Interviewer: The target is ribonuclease K6 from Octodon degus.

Its sequence: MSKQFANKHIMTESKSCNTTRVPINQAMRKCKESNTFLHVSLKDVYKVCDSKPISCKNGAQLCHKSENLVGMTACNIKIKDETLEKCTYNEMKVNDYYTVACILPGSSTKLTPSHLD

The starting minibinder: QNDDDVAKLTLADKQILFYIVLSSPELKAAYRENGFSPKDYLNPAALRITVDYHLKEYPGLEDMFKERGLDPDTASLREAAETVYDFVLMVH

All structures and binding effects discussed here are computed, not measured.

The first step puts lysine in place of the binder's Ser23, in helix 2. What happens?

Designer: Predicted affinity falls sharply. Ser23 hydrogen-bonds to the target's Asn58, and with lysine no reliable pose emerges. A long, charged side chain probably fits poorly where a small hydroxyl serves.

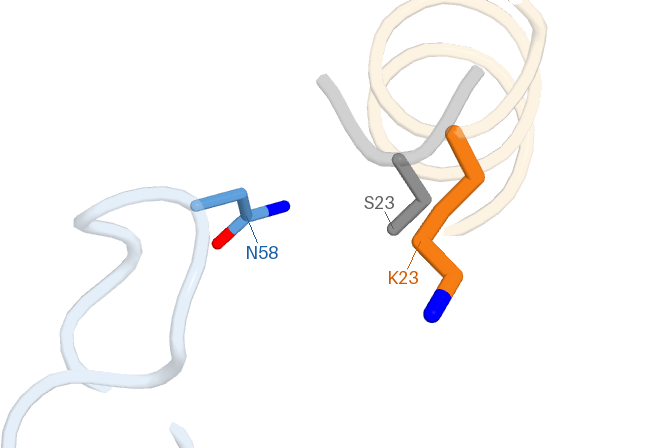
Lysine in place of Ser23 near target Asn58, with the old side chain gray, the new one orange and target residues blue. Only one of the repeated predictions is pictured each time, with dashes for its possible hydrogen bonds; the description keeps to bonds found in a majority of the models.

Interviewer: What about valine in place of Leu89 and glutamate in place of Met90, in helix 6?

Designer: The pair is strongly disfavored by the calculation. Leu89 rests against the target's Met1, Ile103 and Ser114, and Met90 against its Ala27. The edited binder has no convincing placement. Shortening one nonpolar side chain or charging the other could be responsible.

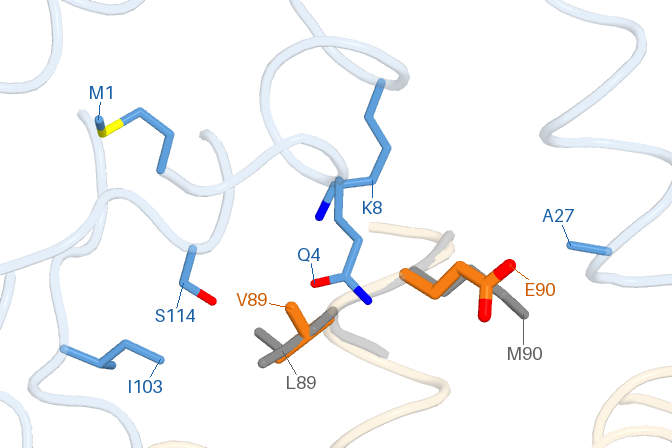
Valine in place of Leu89 and glutamate in place of Met90, with target Met1, Ala27, Ile103 and Ser114.

Interviewer: And tyrosine in place of Asp63, in helix 5?

Designer: It scores below the baseline, still the starting design. Tyrosine keeps contact with the target's Arg29 but cannot form aspartate's salt bridge, which may explain the cost.

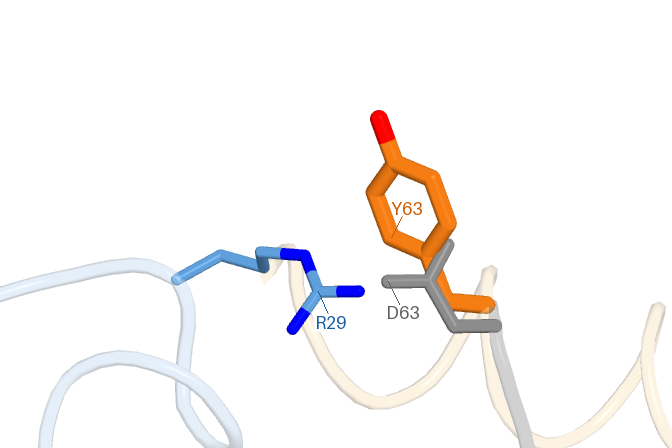
Tyrosine in place of Asp63, beside target Arg29.

Interviewer: Glutamine in place of Glu57, in helix 4, with tyrosine in place of Glu62, in helix 5?

Designer: Together they are predicted to impair binding severely. Glu57 makes a salt bridge and a backbone hydrogen bond with the target's Lys30, while Glu62 has no lasting contact. Two negative charges disappear and the pose becomes uncertain, so neither edit can be singled out.

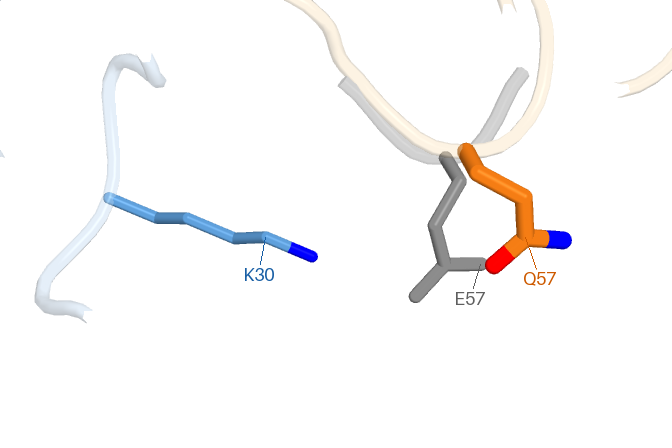
Glutamine in place of Glu57, beside target Lys30.

Interviewer: How about leucine in place of both Met90 and the C-terminal His92?

Designer: Predicted affinity rises, and this becomes the baseline. Leu90 only grazes the target's Gln4, Lys8 and Ala27. Position 92 trades a backbone hydrogen bond to the target's His9 for one to Lys32, and now lies against Met28. That nonpolar contact may help, but the credit belongs to the pair.

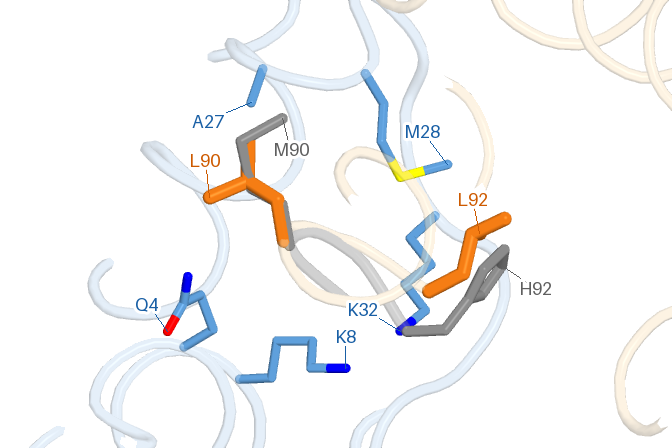
Leucine in place of Met90 and His92, with target Gln4, Lys8, Ala27, Met28 and Lys32.

Interviewer: Lysine in place of Thr74, in a loop?

Designer: It is predicted to be tolerated, without gain, so threonine stays. Neither residue holds a contact with the target.

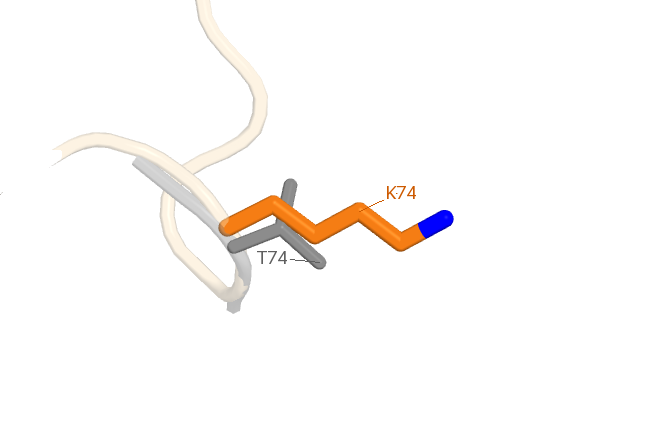
Lysine in place of Thr74, with no target residue close enough to draw.

Interviewer: Aspartate in place of Gly60, in helix 5?

Designer: The calculation disfavors it. Glycine makes a backbone-to-backbone hydrogen bond with the target's Met28, whereas aspartate only brushes Met28 and Lys30. The binder shifts, gaining contacts with the target's Leu104 and Arg29 but losing the Glu57 bonds to Lys30 and the Tyr58 contact with Met28. Such a close backbone approach seems to leave little room for a side chain.

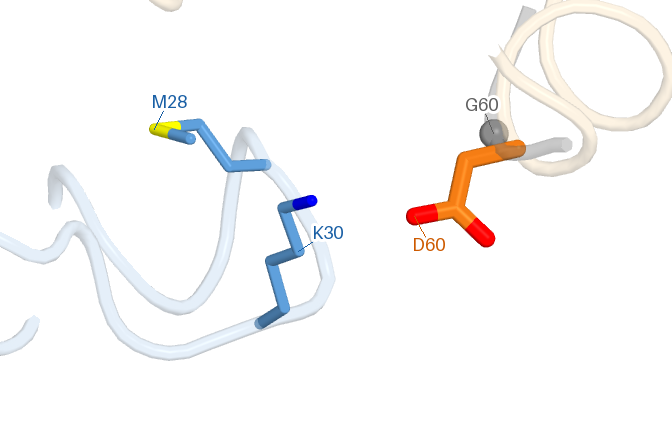
Aspartate in place of Gly60 near target Met28 and Lys30, with the old binder laid onto the new pose.

Interviewer: Arginine in place of Glu62?

Designer: It scores level with the baseline and is not kept. Neither side chain engages the target steadily, which may be why reversing the charge matters so little.

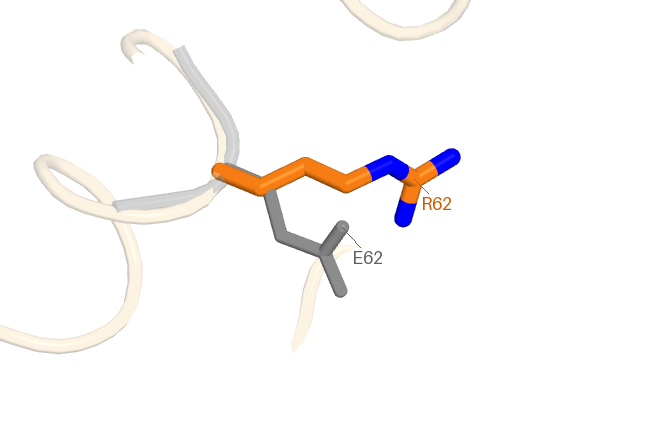
Arginine in place of Glu62, with no target residue close enough to draw.

Interviewer: Tyrosine in place of His54, in helix 4?

Designer: That is predicted to be advantageous and joins the baseline. Neither residue has a stable target contact, so the effect is presumably indirect. Elsewhere, Tyr19 settles against the target's Asp117 and Leu90 against Ala27, while Leu92 leaves Met28 and bonds through its backbone to His9.

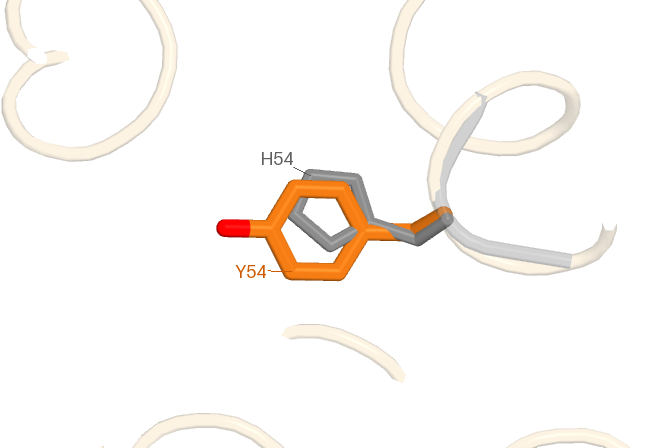
Tyrosine in place of His54, with no target residue close enough to draw.

Interviewer: Arginine in place of Asn34, in helix 3?

Designer: Predicted affinity is essentially unchanged, and asparagine stays. The position makes no persistent target contact either way.

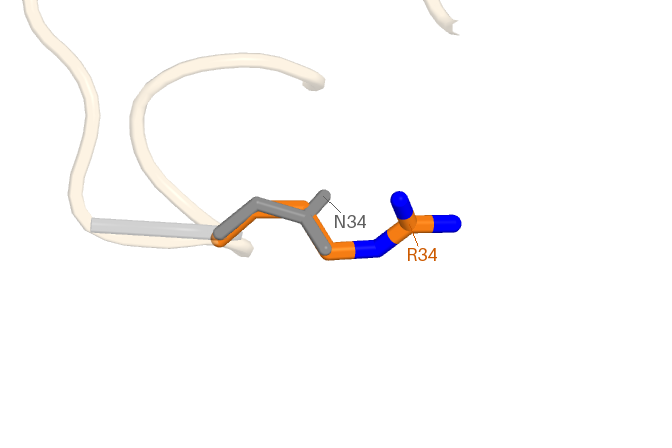
Arginine in place of Asn34, with no target residue close enough to draw.

Interviewer: Valine in place of Gln15, in helix 2, plus aspartate in place of Glu57?

Designer: This scores far below the baseline. Position 15 skims the target's Leu62 and Ile103 before and after. Aspartate keeps the backbone bond to Lys30 but loses the salt bridge. Helix 2 gains a hydrogen bond to the target's His115, yet gives up packing on its Ile103, Asp117 and Ala60. This step alone cannot separate the edits.

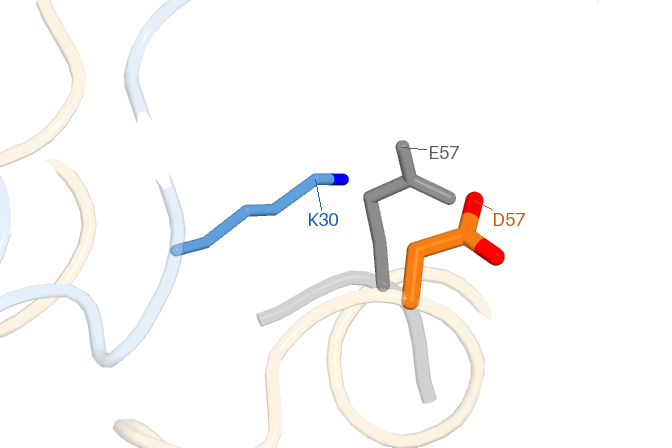
Aspartate in place of Glu57, beside target Lys30.

Interviewer: Arginine in place of Tyr19, in helix 2, and tyrosine in place of Leu92?

Designer: The combination is predicted to be very damaging, and it leaves no dependable pose. Tyr19 nestles against the target's Cys56, Asn58, His115 and Asp117, hydrogen-bonding to Asn58 and Asp117, and Leu92 also touches His115. Losing such a well-connected ring is a plausible cause, though the bulkier terminus may contribute.

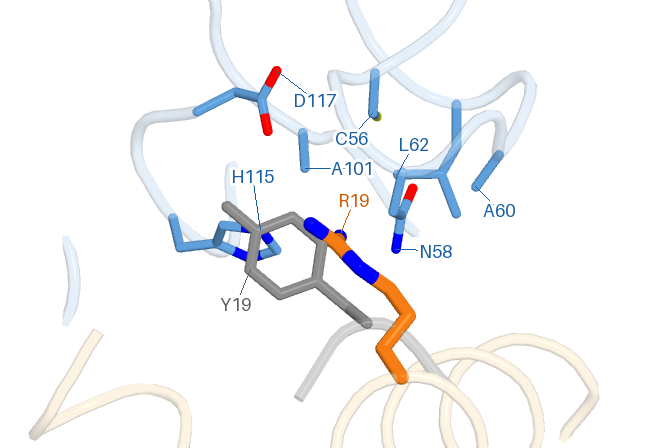
Arginine in place of Tyr19, with target Cys56, Asn58, His115 and Asp117.

Interviewer: Arginine in place of Phe87, in helix 6?

Designer: Predicted affinity falls a long way. Phenylalanine lies against the target's Met28, while arginine hydrogen-bonds to that residue's backbone. Helix 2 gains contacts with the target's Ile103 and Leu104, but Glu57 lets go of Lys30. A polar bond appears a poor substitute for an aromatic ring on methionine.

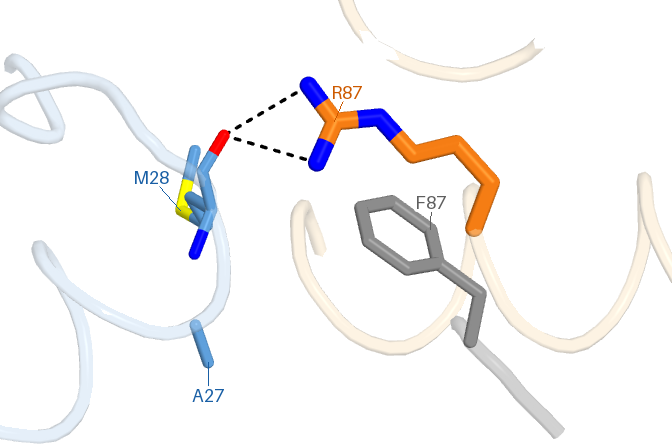
Arginine in place of Phe87, near target Ala27 and Met28.

Interviewer: Glutamate in place of both Asp63 and Val91, the latter in helix 6?

Designer: The calculation heavily disfavors them. Glu63 touches the target's Arg29 without the salt bridge. Glu91 keeps valine's contacts with Met28 and Lys32, loses Ala27, and forms a salt bridge with Lys30, while Glu57 loses its bonds to that lysine. The new charge may simply displace an existing partner.

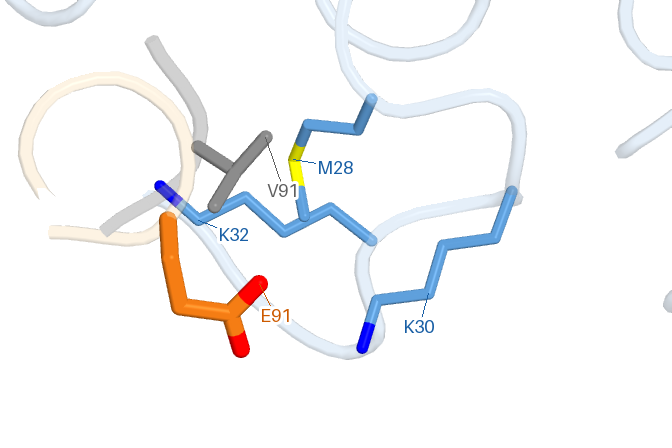
Glutamate in place of Val91 near target Met28, Lys30 and Lys32, with the old binder laid onto the new pose.

Interviewer: Alanine in place of Leu89?

Designer: It is predicted to impair binding greatly. The backbone bond to the target's Lys8 survives, but contact with Ile103 and Ser114 goes, and Leu92 loses its hold on His9 and His115. New contacts form elsewhere with Ile103 and His115, yet leucine's bulk seems necessary. That would also fit the earlier pair containing valine here.

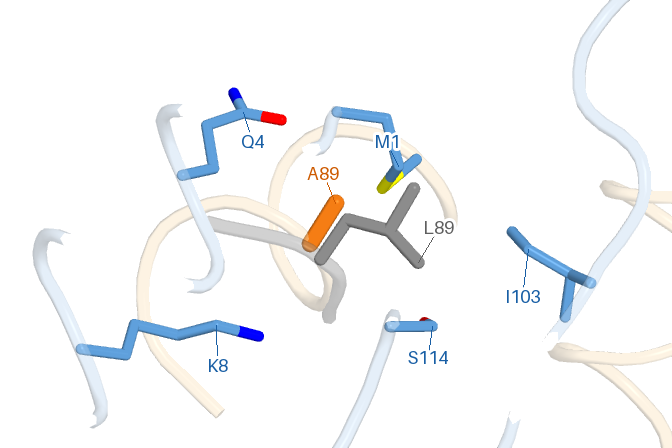
Alanine in place of Leu89, with target Lys8, Ile103 and Ser114.

Interviewer: What about aspartate in place of Glu57 by itself?

Designer: It scores about even with the baseline, which keeps glutamate. The backbone bond to the target's Lys30 remains, and the salt bridge goes at little apparent cost. The earlier large drop therefore points to valine at 15, alone or in combination.

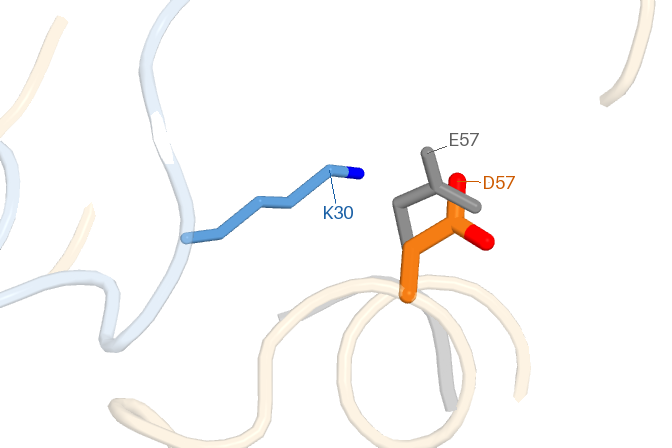
Aspartate in place of Glu57, beside target Lys30.

Interviewer: Arginine in place of Ser23?

Designer: Predicted affinity falls steeply. The hydrogen bond to the target's Asn58 dwindles to a glancing touch. Tyr19 loses packing on His115 and Asp117, while the binder's Ile16 and Val88 move against His115. As with lysine, length or positive charge seems unwelcome here.

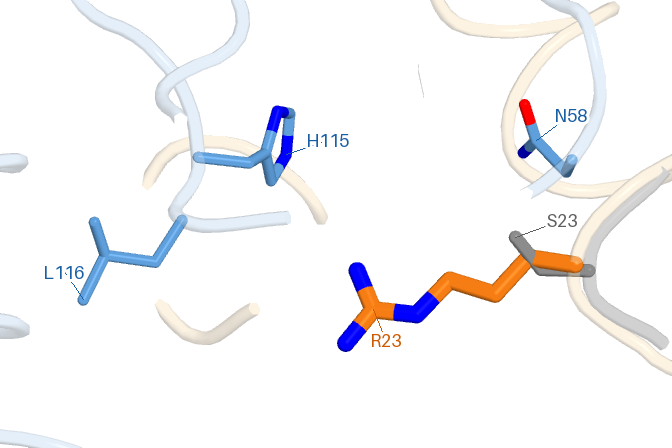
Arginine in place of Ser23, with target Asn58, His115 and Leu116.

Interviewer: Glutamate in place of Asp63, with isoleucine in place of Leu92?

Designer: The pair is predicted to be tolerated but brings no gain, so it is set aside. Glu63 again touches the target's Arg29 without a salt bridge. Ile92 exchanges the His9 and His115 contacts for a backbone bond to Lys32. This suggests Glu91 drove the earlier drop, and that tyrosine's cost at 63 may involve more than a lost bridge.

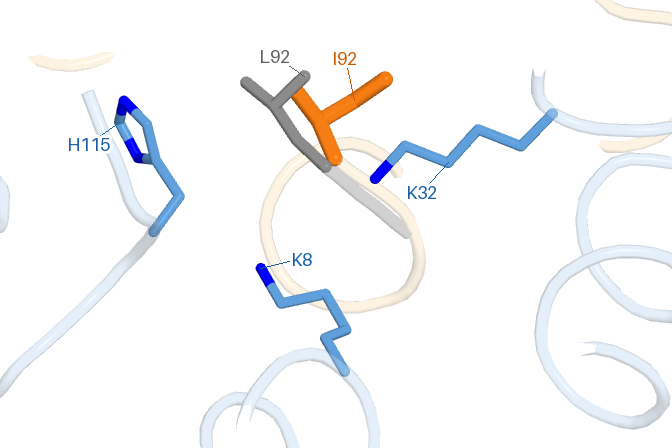
Isoleucine in place of Leu92, with target Lys8, Lys32 and His115.

Interviewer: Alanine in place of Val88, in helix 6?

Designer: It is predicted to improve binding and is carried forward. Both residues scarcely reach the target's Lys8, and Leu90 and Val91 lose contact with Ala27, so the contacts don't explain the gain. Alanine does suit helices better than valine, which might help.

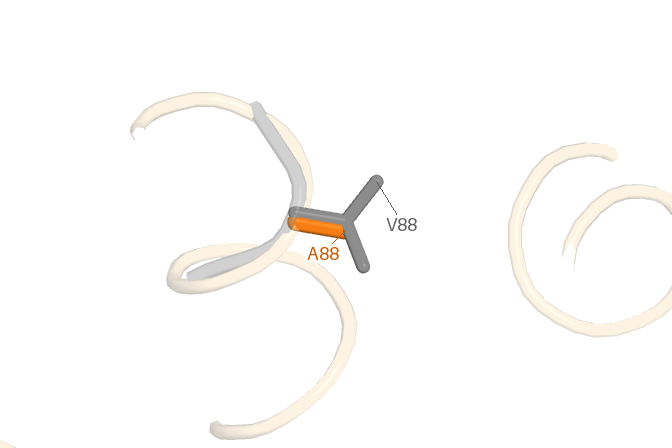
Alanine in place of Val88, with no target residue close enough to draw.

Interviewer: Which design comes out best overall?

Designer: This latest baseline, with Tyr54, Ala88, Leu90 and Leu92. It scores far above the start, and its modelled interface is confident.

Its sequence: QNDDDVAKLTLADKQILFYIVLSSPELKAAYRENGFSPKDYLNPAALRITVDYYLKEYPGLEDMFKERGLDPDTASLREAAETVYDFALLVL

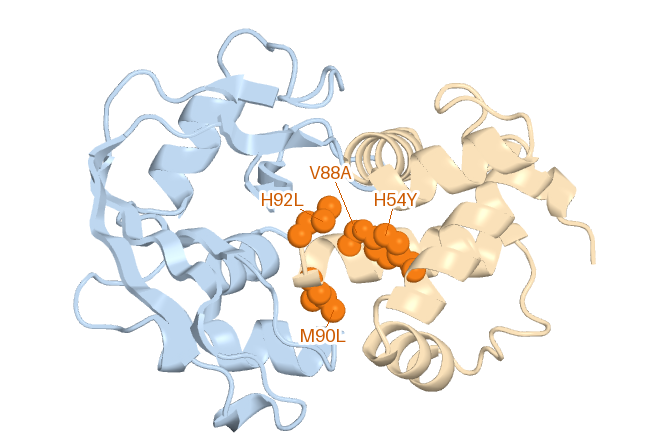
The final complex, with the target pale blue, the binder pale orange and the side chains that differ from the start as orange spheres.

Interviewer: So what does this target want from a binder?

Designer: In helix 2, the predictions favor tyrosine at 19 against the target's Cys56, Asn58, His115 and Asp117, and a small hydrogen-bonding residue at 23. Nonpolar Ala12 and Ile16, with Tyr85 from helix 6, cover the target's Ile103. Around its Met28, Arg29 and Lys30, they favor glycine at 60, an aromatic ring at 87 and probably a nonpolar residue at 91. Acids suit 57 and 63, though neither salt bridge looks indispensable.

Near the binder's C-terminus they favor a full-sized leucine at 89, alanine at 88 and the leucine pair at 90 and 92, with backbone bonds to the target's Lys8, His9 and Lys32. Tyrosine at 54 seems to help indirectly. The calculation argues against long basic residues at 23, aspartate at 60, tyrosine at 63, arginine at 87 and shrinking 89, and less certainly against valine at 15 and glutamate at 91.